Side-chain swaps in a nanobody against competence protein ComFB

The binder covered a mostly helical surface of gammaproteobacterial ComFB, where a hydrophobic patch lay among charged, largely acidic side chains. All structures and binding effects described here were computed, not measured.

Target: MKLDDDIHNYYEKLTLDHIVELGLDSEKDAEYLADLCCISLNLLPPRYIRYEVDMAFYLPQSERFEMQMKVKEAVARARQFLDSNQ

Starting nanobody: QVQLVESGGGLVQAGGSLRLSCAASPRAIIVWNVGWYRQAPGKQRELVAAIIGFHRLKYGDFVKGRFTISRGNAKNTVYLQMNSLSVEDTAVYYCAAGHVTDTSPGAVRVDAMDYWGQGTQVTVSS

Predicted structure:
Amino acid sequence: MKLDDDIHNYYEKLTLDHIVELGLDSEKDAEYLADLCCISLNLLPPRYIRYEVDMAFYLPQSERFEMQMKVKEAVARARQFLDSNQ
Amino acid sequence: QVQLVESGGGLVQAGGSLRLSCAASPRAIIVWNVGWYRQAPGKQRELVAAIIGFHRLKYGDFVKGRFTISRGNAKNTVYLQMNSLSVEDTAVYYCAAGHVTDTSPGAVRVDAMDYWGQGTQVTVSS
């Protein structure tokens, strides 16, 4: 049985949002950004959802902050790895 | 700022195919929600196809497997392959990009898109 098209890891949203917040989409090419996303997501725990509204409605602020901090850390570590392997 | 430039529109016979292209600059669109919309005279602009997040694809109900959206990351370009065209597909087709913070089903709404191209005319003759 295939998974529903709407099933996705919520950390994908948070990772993409952070990358754009940092302005990396203006600084790096698509290949770098794809690698960055992949490495970052592999450092993050799974958080699969079907409905974004459930996160908006049921996610406590303290957990939201913790997830955002995990993303910042994961992206920073992935950047360090990618930049040192030039 | 994201600039979007559509190309590939034109006149085609019913049953035919067209491939639309949307070149984006200067920001890398791999991290943006992207899509194709269309507007026929006197009608509301409507979703044709979108890519949300990494790989989630959404199509308008009228597409029914005839069209395929794809992304060429090396060229920073979004494509729409349109097959089995009919006169009802005649419209101006617009490329759009929206902020990745909205990955919900609402991310494909017209008002969720931040940047729009000028549009390319597709005309299907019988």

Numbering ran sequentially along each chain, not by an antibody scheme, and every swap was in the binder. Initially, CDR1 lay around target Asp25, CDR2 reached target Leu16 and Cys37, and CDR3 crossed target Lys13, Asp17 and Val20. Each mutant was built from and compared with the best sequence so far, the working design.

1. Following swaps of phenylalanine 54 to lysine and valine 100 to arginine, predicted binding was greatly impaired. Both original residues had touched target Leu16, and Phe54 also met target Glu12, Cys37 and Leu41. No reliable pose emerged, perhaps because charges suited this largely nonpolar patch poorly.

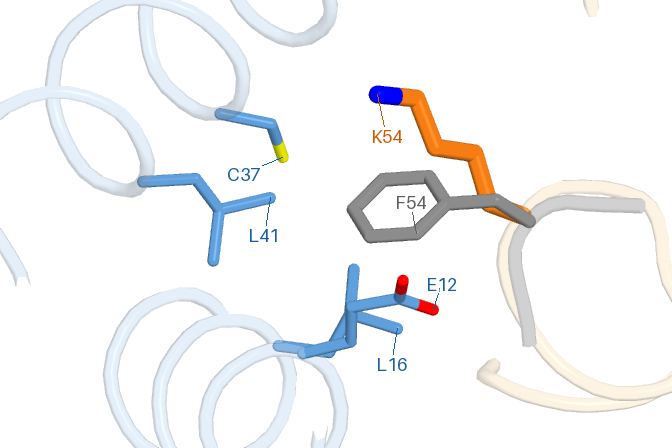
Phenylalanine 54 to lysine, overlaid on the earlier pose (old side chain gray, new orange), with target Glu12, Leu16, Cys37 and Leu41 in blue. Dashes in these pictures mark polar contacts in a single prediction; some don't hold up in repeat predictions, and the text doesn't count them.

2. With glycine 53 to phenylalanine, phenylalanine 54 to leucine, histidine 99 to arginine and serine 104 to tyrosine, modelled binding strength seemed higher. Arg99 kept contact with target Val20 and added a salt bridge to Asp17. Phe53 met target Lys13 and Glu52, Leu54 retained target Leu16 and Cys37, and Tyr104 reached target Val53. No swap could be credited alone, and all were carried forward.

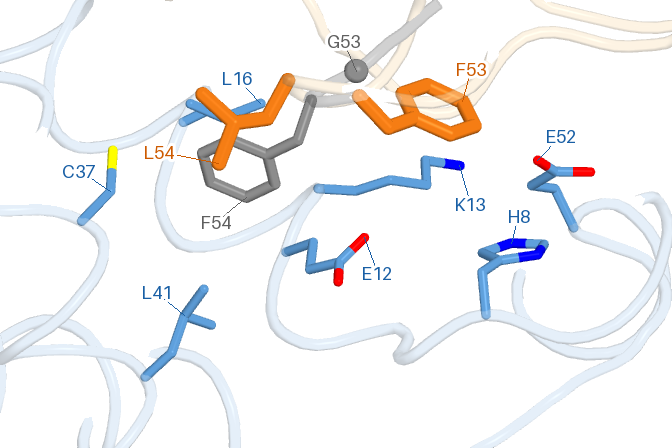
Phenylalanine 54 to leucine and glycine 53 to phenylalanine, with target Lys13, Leu16, Cys37 and Glu52.

3. The combination of alanine 28 to valine, valine 31 to leucine, leucine 54 to phenylalanine and lysine 58 to asparagine lost heavily in predicted binding. The mutant could not be placed reliably. Ala28 had sat against target Asp25, and Val31 among target Leu16, Ile19, Val20 and Asp25, so larger residues may have crowded CDR1.

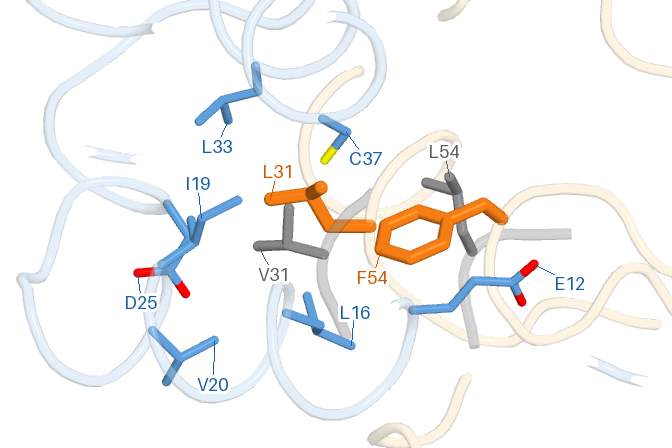
Valine 31 to leucine and leucine 54 to phenylalanine, with target Leu16, Ile19, Val20 and Cys37.

4. For tyrosine 104 to serine, the computed interface was better than the working design's. Position 104 traded packing against target Val53 for a backbone hydrogen bond to Lys13, while binder Asp102 gained contacts with target Tyr10, Leu14 and Asp17. Removing the ring may have let CDR3 settle differently, and the serine was kept.

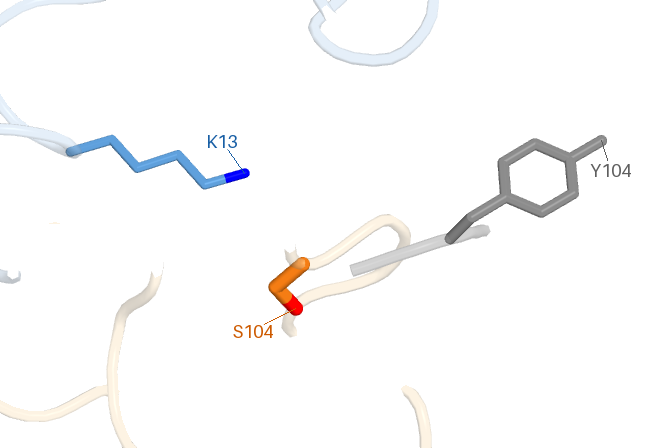
Tyrosine 104 to serine near target Lys13, with the old binder overlaid on the new pose.

5. With arginine 27 to glutamate, phenylalanine 53 to tyrosine, tyrosine 59 to glutamate and arginine 99 to serine, expected affinity sank far below the working design's. No dependable pose remained. The arginines had formed salt bridges with target Asp25 and Asp17, and removing them while adding negative charge plausibly clashed with this acidic surface.

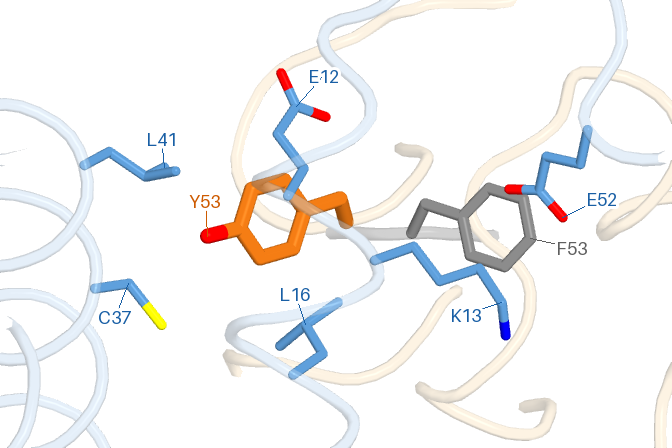
Phenylalanine 53 to tyrosine, with target Glu12, Lys13, Leu16 and Glu52.

6. After arginine 99 to methionine alone, the complex showed much weaker predicted binding. Methionine kept neither the salt bridge to target Asp17 nor the packing against Val20. The pose shifted, and binder Val100 left target Lys13 and Leu16, suggesting that the charge had helped anchor CDR3.

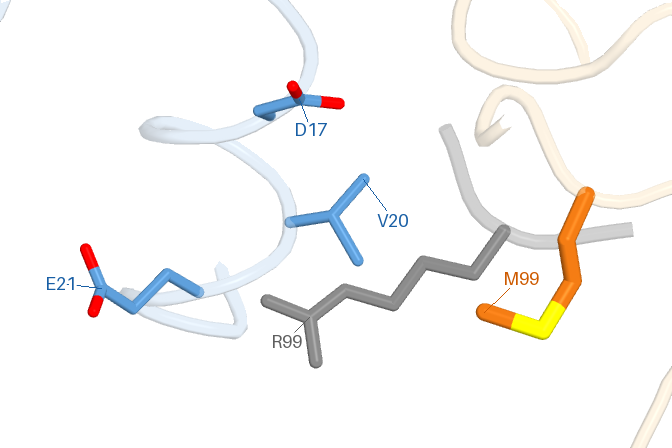
Arginine 99 to methionine, with target Asp17, Val20 and Glu21.

7. Computed binding strength for arginine 99 to glutamine with threonine 101 to asparagine seemed far lower. Gln99 still rested on target Val20 but, being neutral, could not form the salt bridge. Position 101 lost its backbone hydrogen bond to target Lys13, and binder Asp102 lost contacts with target Tyr10, Leu14 and Asp17. Either swap could have contributed.

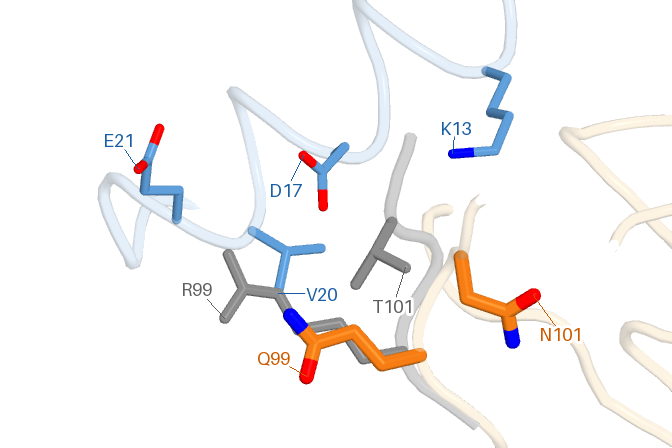
Arginine 99 to glutamine and threonine 101 to asparagine, with target Lys13, Asp17 and Val20.

8. Isoleucine 30 to leucine with leucine 54 to phenylalanine counted as a loss for predicted binding. Binder position 30 still lay against target Ala30, Leu33 and Ala34, and position 54 against target Leu16 and Cys37. The contacts did not explain the decline.

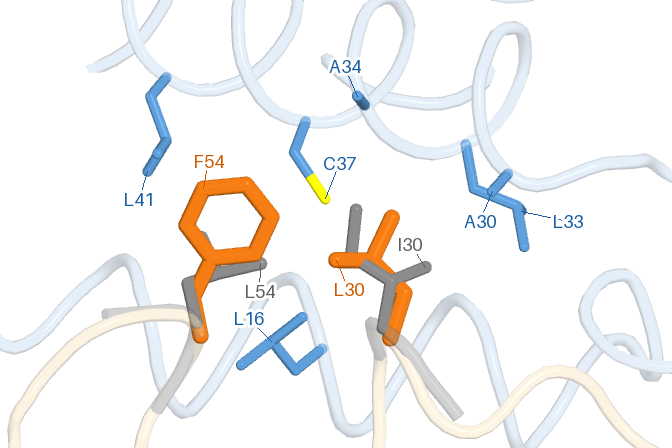
Isoleucine 30 to leucine and leucine 54 to phenylalanine, with target Leu16, Ala30, Leu33, Ala34 and Cys37.

9. For arginine 27 to lysine, tryptophan 32 to asparagine, phenylalanine 53 to tryptophan and arginine 99 to methionine, the modelled interface was far worse. The binder's placement was uncertain, as was the fate of the hydrogen bond from Trp32 to target Asp25. Met99 had been very costly alone and may have sufficed here.

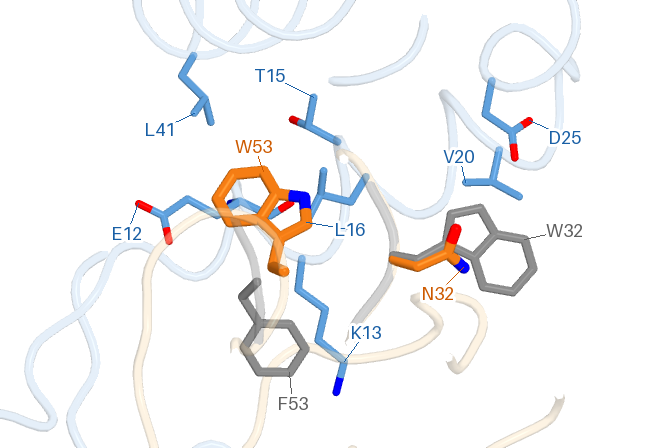
Phenylalanine 53 to tryptophan and tryptophan 32 to asparagine, overlaid on the earlier pose, with target Lys13, Leu16, Val20 and Asp25.

10. The predicted affinity of the leucine 54 to isoleucine mutant fell far below the working design's. Ile54 kept target Cys37 but lost Leu16, and binder His55 lost its hydrogen bond to target Glu12. Isoleucine branches nearer the backbone, a shape that apparently fitted less well.

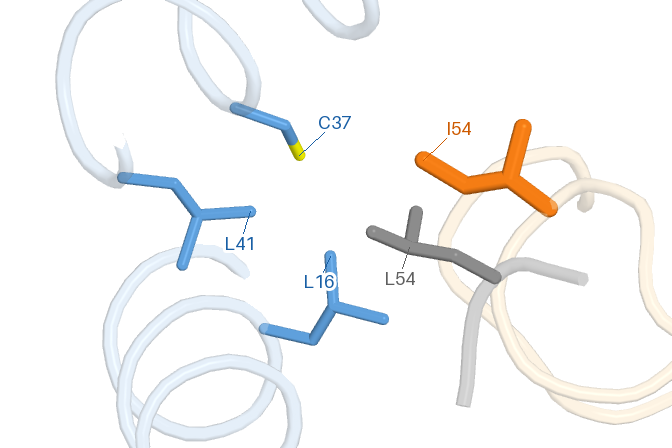
Leucine 54 to isoleucine, with target Leu16, Cys37 and Leu41.

11. Following phenylalanine 53 to glycine and aspartate 102 to serine, predicted binding improved. Asp102, despite its hydrogen bonds, had lain near the like charge of target Asp17, whereas Ser102 bonded to target Glu52. Gly53 gave up the ring's packing, but Leu54 gained packing and a backbone hydrogen bond with target Glu12. Reduced repulsion, a closer CDR2 fit or both may have helped, and both swaps were kept.

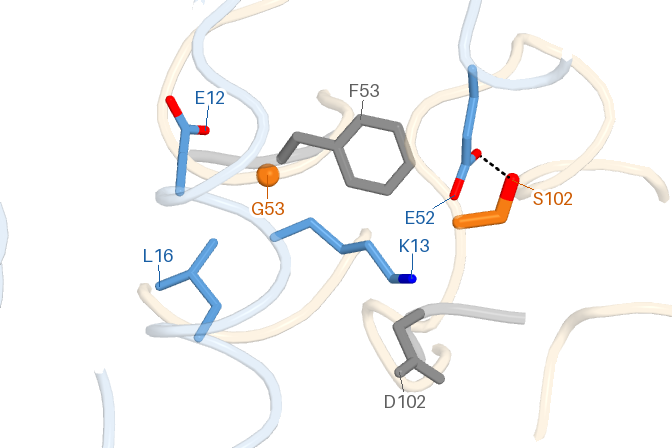
Aspartate 102 to serine and phenylalanine 53 to glycine near target Glu12, Lys13, Leu16 and Glu52, with the old binder overlaid on the new pose.

12. With alanine 28 to serine, tryptophan 32 to tyrosine, threonine 101 to serine and serine 102 to aspartate, modelled binding strength seemed lower. Ser28 and Tyr32 preserved the hydrogen bonds to target Asp25. Asp102 gained a salt bridge to target Arg64 but again approached target Asp17, one possible cost among these swaps.

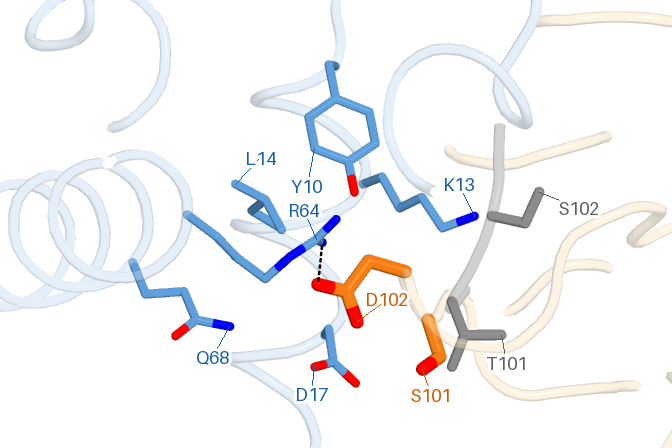
Serine 102 to aspartate and threonine 101 to serine near target Lys13, Asp17 and Arg64, with the old binder overlaid on the new pose.

13. Leucine 54 to isoleucine, now beside Gly53, was a loss for predicted binding. Ile54 still touched target Glu12 and Leu16 but lost Cys37 and the backbone hydrogen bond to Glu12. In neither setting did isoleucine span target Leu16 and Cys37 as leucine had.

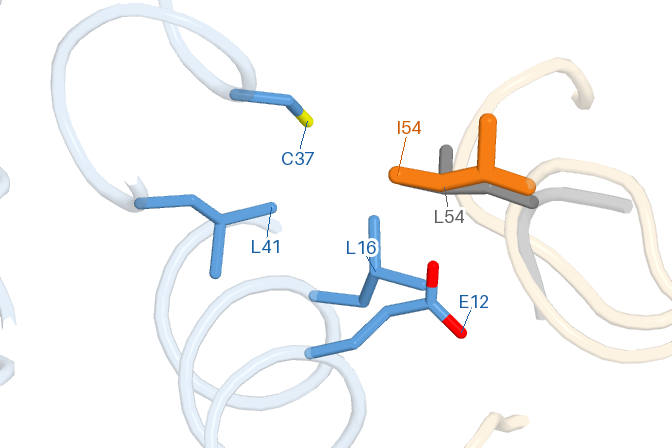
Leucine 54 to isoleucine, with target Glu12, Leu16, Cys37 and Leu41.

14. For histidine 55 to arginine, arginine 99 to histidine, threonine 103 to phenylalanine and proline 105 to serine, the computed interface was much poorer. His99 lacked the salt bridge to target Asp17. Phe103 packed broadly but had no hydroxyl to bond with target His8 and Glu52. Both losses plausibly mattered, whereas positions 55 and 105 made little or no contact before or after.

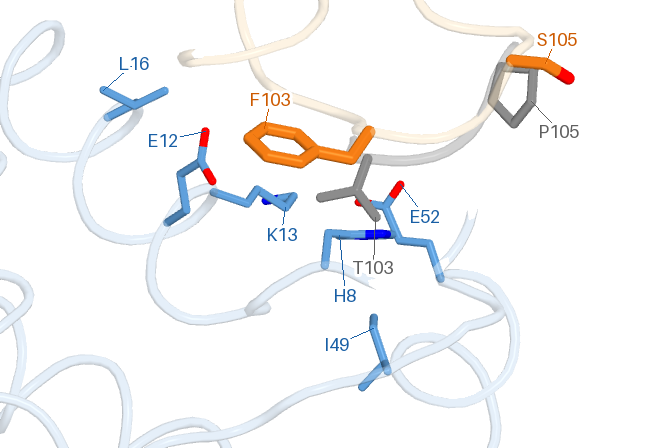
Threonine 103 to phenylalanine and proline 105 to serine, with target His8, Lys13 and Glu52.

15. The expected affinity of the arginine 56 to lysine mutant dropped below the working design's. Arg56 had formed a salt bridge with target Asp6 and leaned on His8, whereas Lys56 turned to target Asp5. Binder Thr103 also lost hydrogen bonds to target His8 and Glu52. Since charge was conserved, arginine's flat guanidinium group probably mattered.

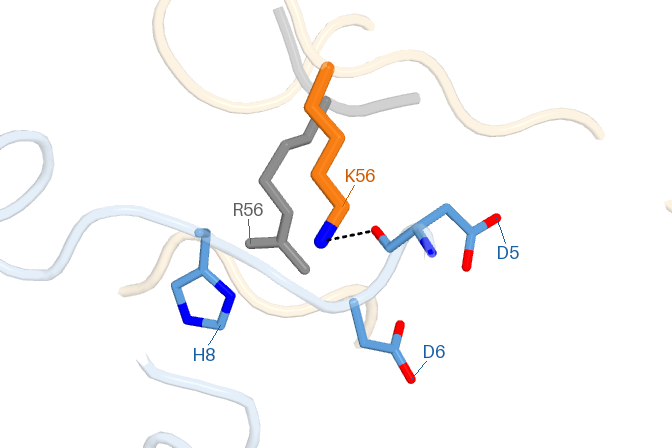
Arginine 56 to lysine, with target Asp5, Asp6 and His8.

16. Following tryptophan 32 to phenylalanine, leucine 54 to phenylalanine, histidine 55 to arginine and valine 100 to isoleucine, predicted binding was severely impaired. Phe32, lacking tryptophan's ring NH, lost the hydrogen bond to target Asp25 and also left Val20. Phe54 reached target Leu41 but lost the backbone bond to Glu12, and Ile100 slipped off target Leu16. These effects could not be separated.

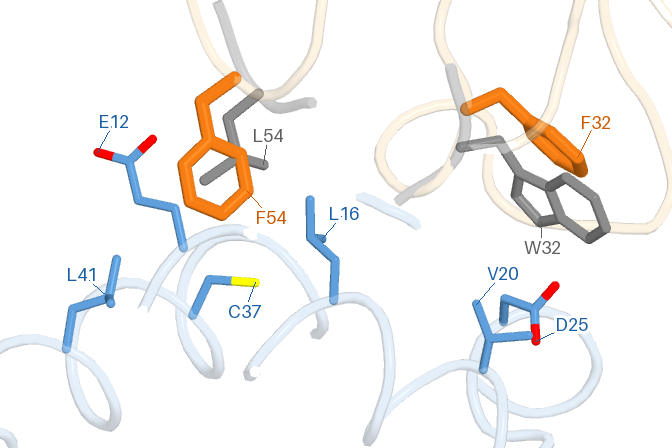
Leucine 54 to phenylalanine and tryptophan 32 to phenylalanine, with target Glu12, Val20, Asp25 and Leu41.

17. With arginine 27 to tyrosine, leucine 54 to arginine, valine 100 to arginine and serine 102 to lysine, computed binding strength seemed far lower. No trustworthy pose was obtained. Tyrosine could not replace the salt bridge to target Asp25, and charges at binder positions 54 and 100 probably again suited target Leu16 poorly.

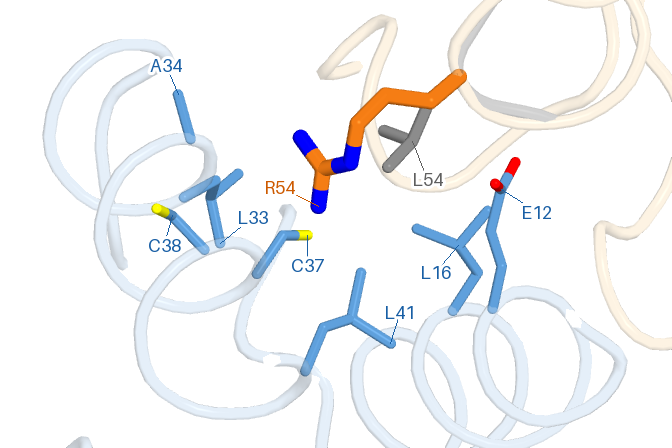
Leucine 54 to arginine, overlaid on the earlier pose, with target Glu12, Leu16, Cys37 and Leu41.

The best design was mutant 11, predicted to bind far better than the start. It differed by phenylalanine 54 to leucine, histidine 99 to arginine and aspartate 102 to serine.

Final nanobody: QVQLVESGGGLVQAGGSLRLSCAASPRAIIVWNVGWYRQAPGKQRELVAAIIGLHRLKYGDFVKGRFTISRGNAKNTVYLQMNSLSVEDTAVYYCAAGRVTSTSPGAVRVDAMDYWGQGTQVTVSS

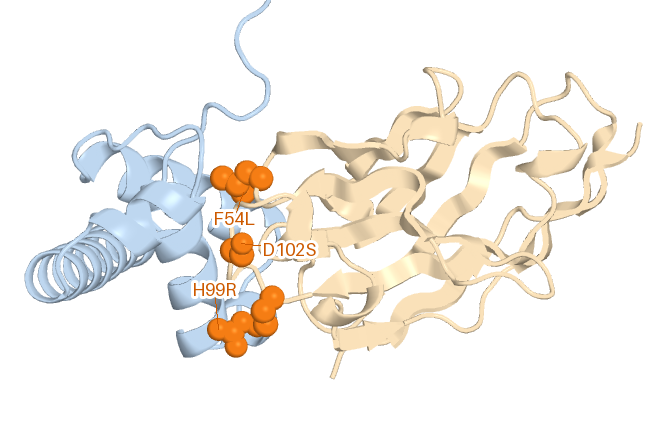
The final complex, with the target pale blue, the binder pale orange and side chains differing from the start as orange spheres.

Overall, the predictions favored a closely fitted hydrophobic centre bordered by arginines. Binder Val31, Leu54 and Val100 surrounded target Leu16, and binder Ile30 covered target Ala30, Leu33 and Ala34. Binder Arg27, Arg56 and Arg99 paired with target Asp25, Asp6 and Asp17, respectively. Binder Trp32 and the Ala28 backbone hydrogen-bonded to target Asp25, as the small polar residues at 102 to 104 did to target Glu52.

Single swaps gave the firmest preferences: leucine over isoleucine at 54, arginine over lysine at 56, arginine over methionine at 99, and serine over tyrosine at 104. Combined swaps suggested, less certainly, avoiding charges at 54 and 100, an acid at 102, added bulk at 28, 31 and 103, and the loss of Arg27 or Trp32.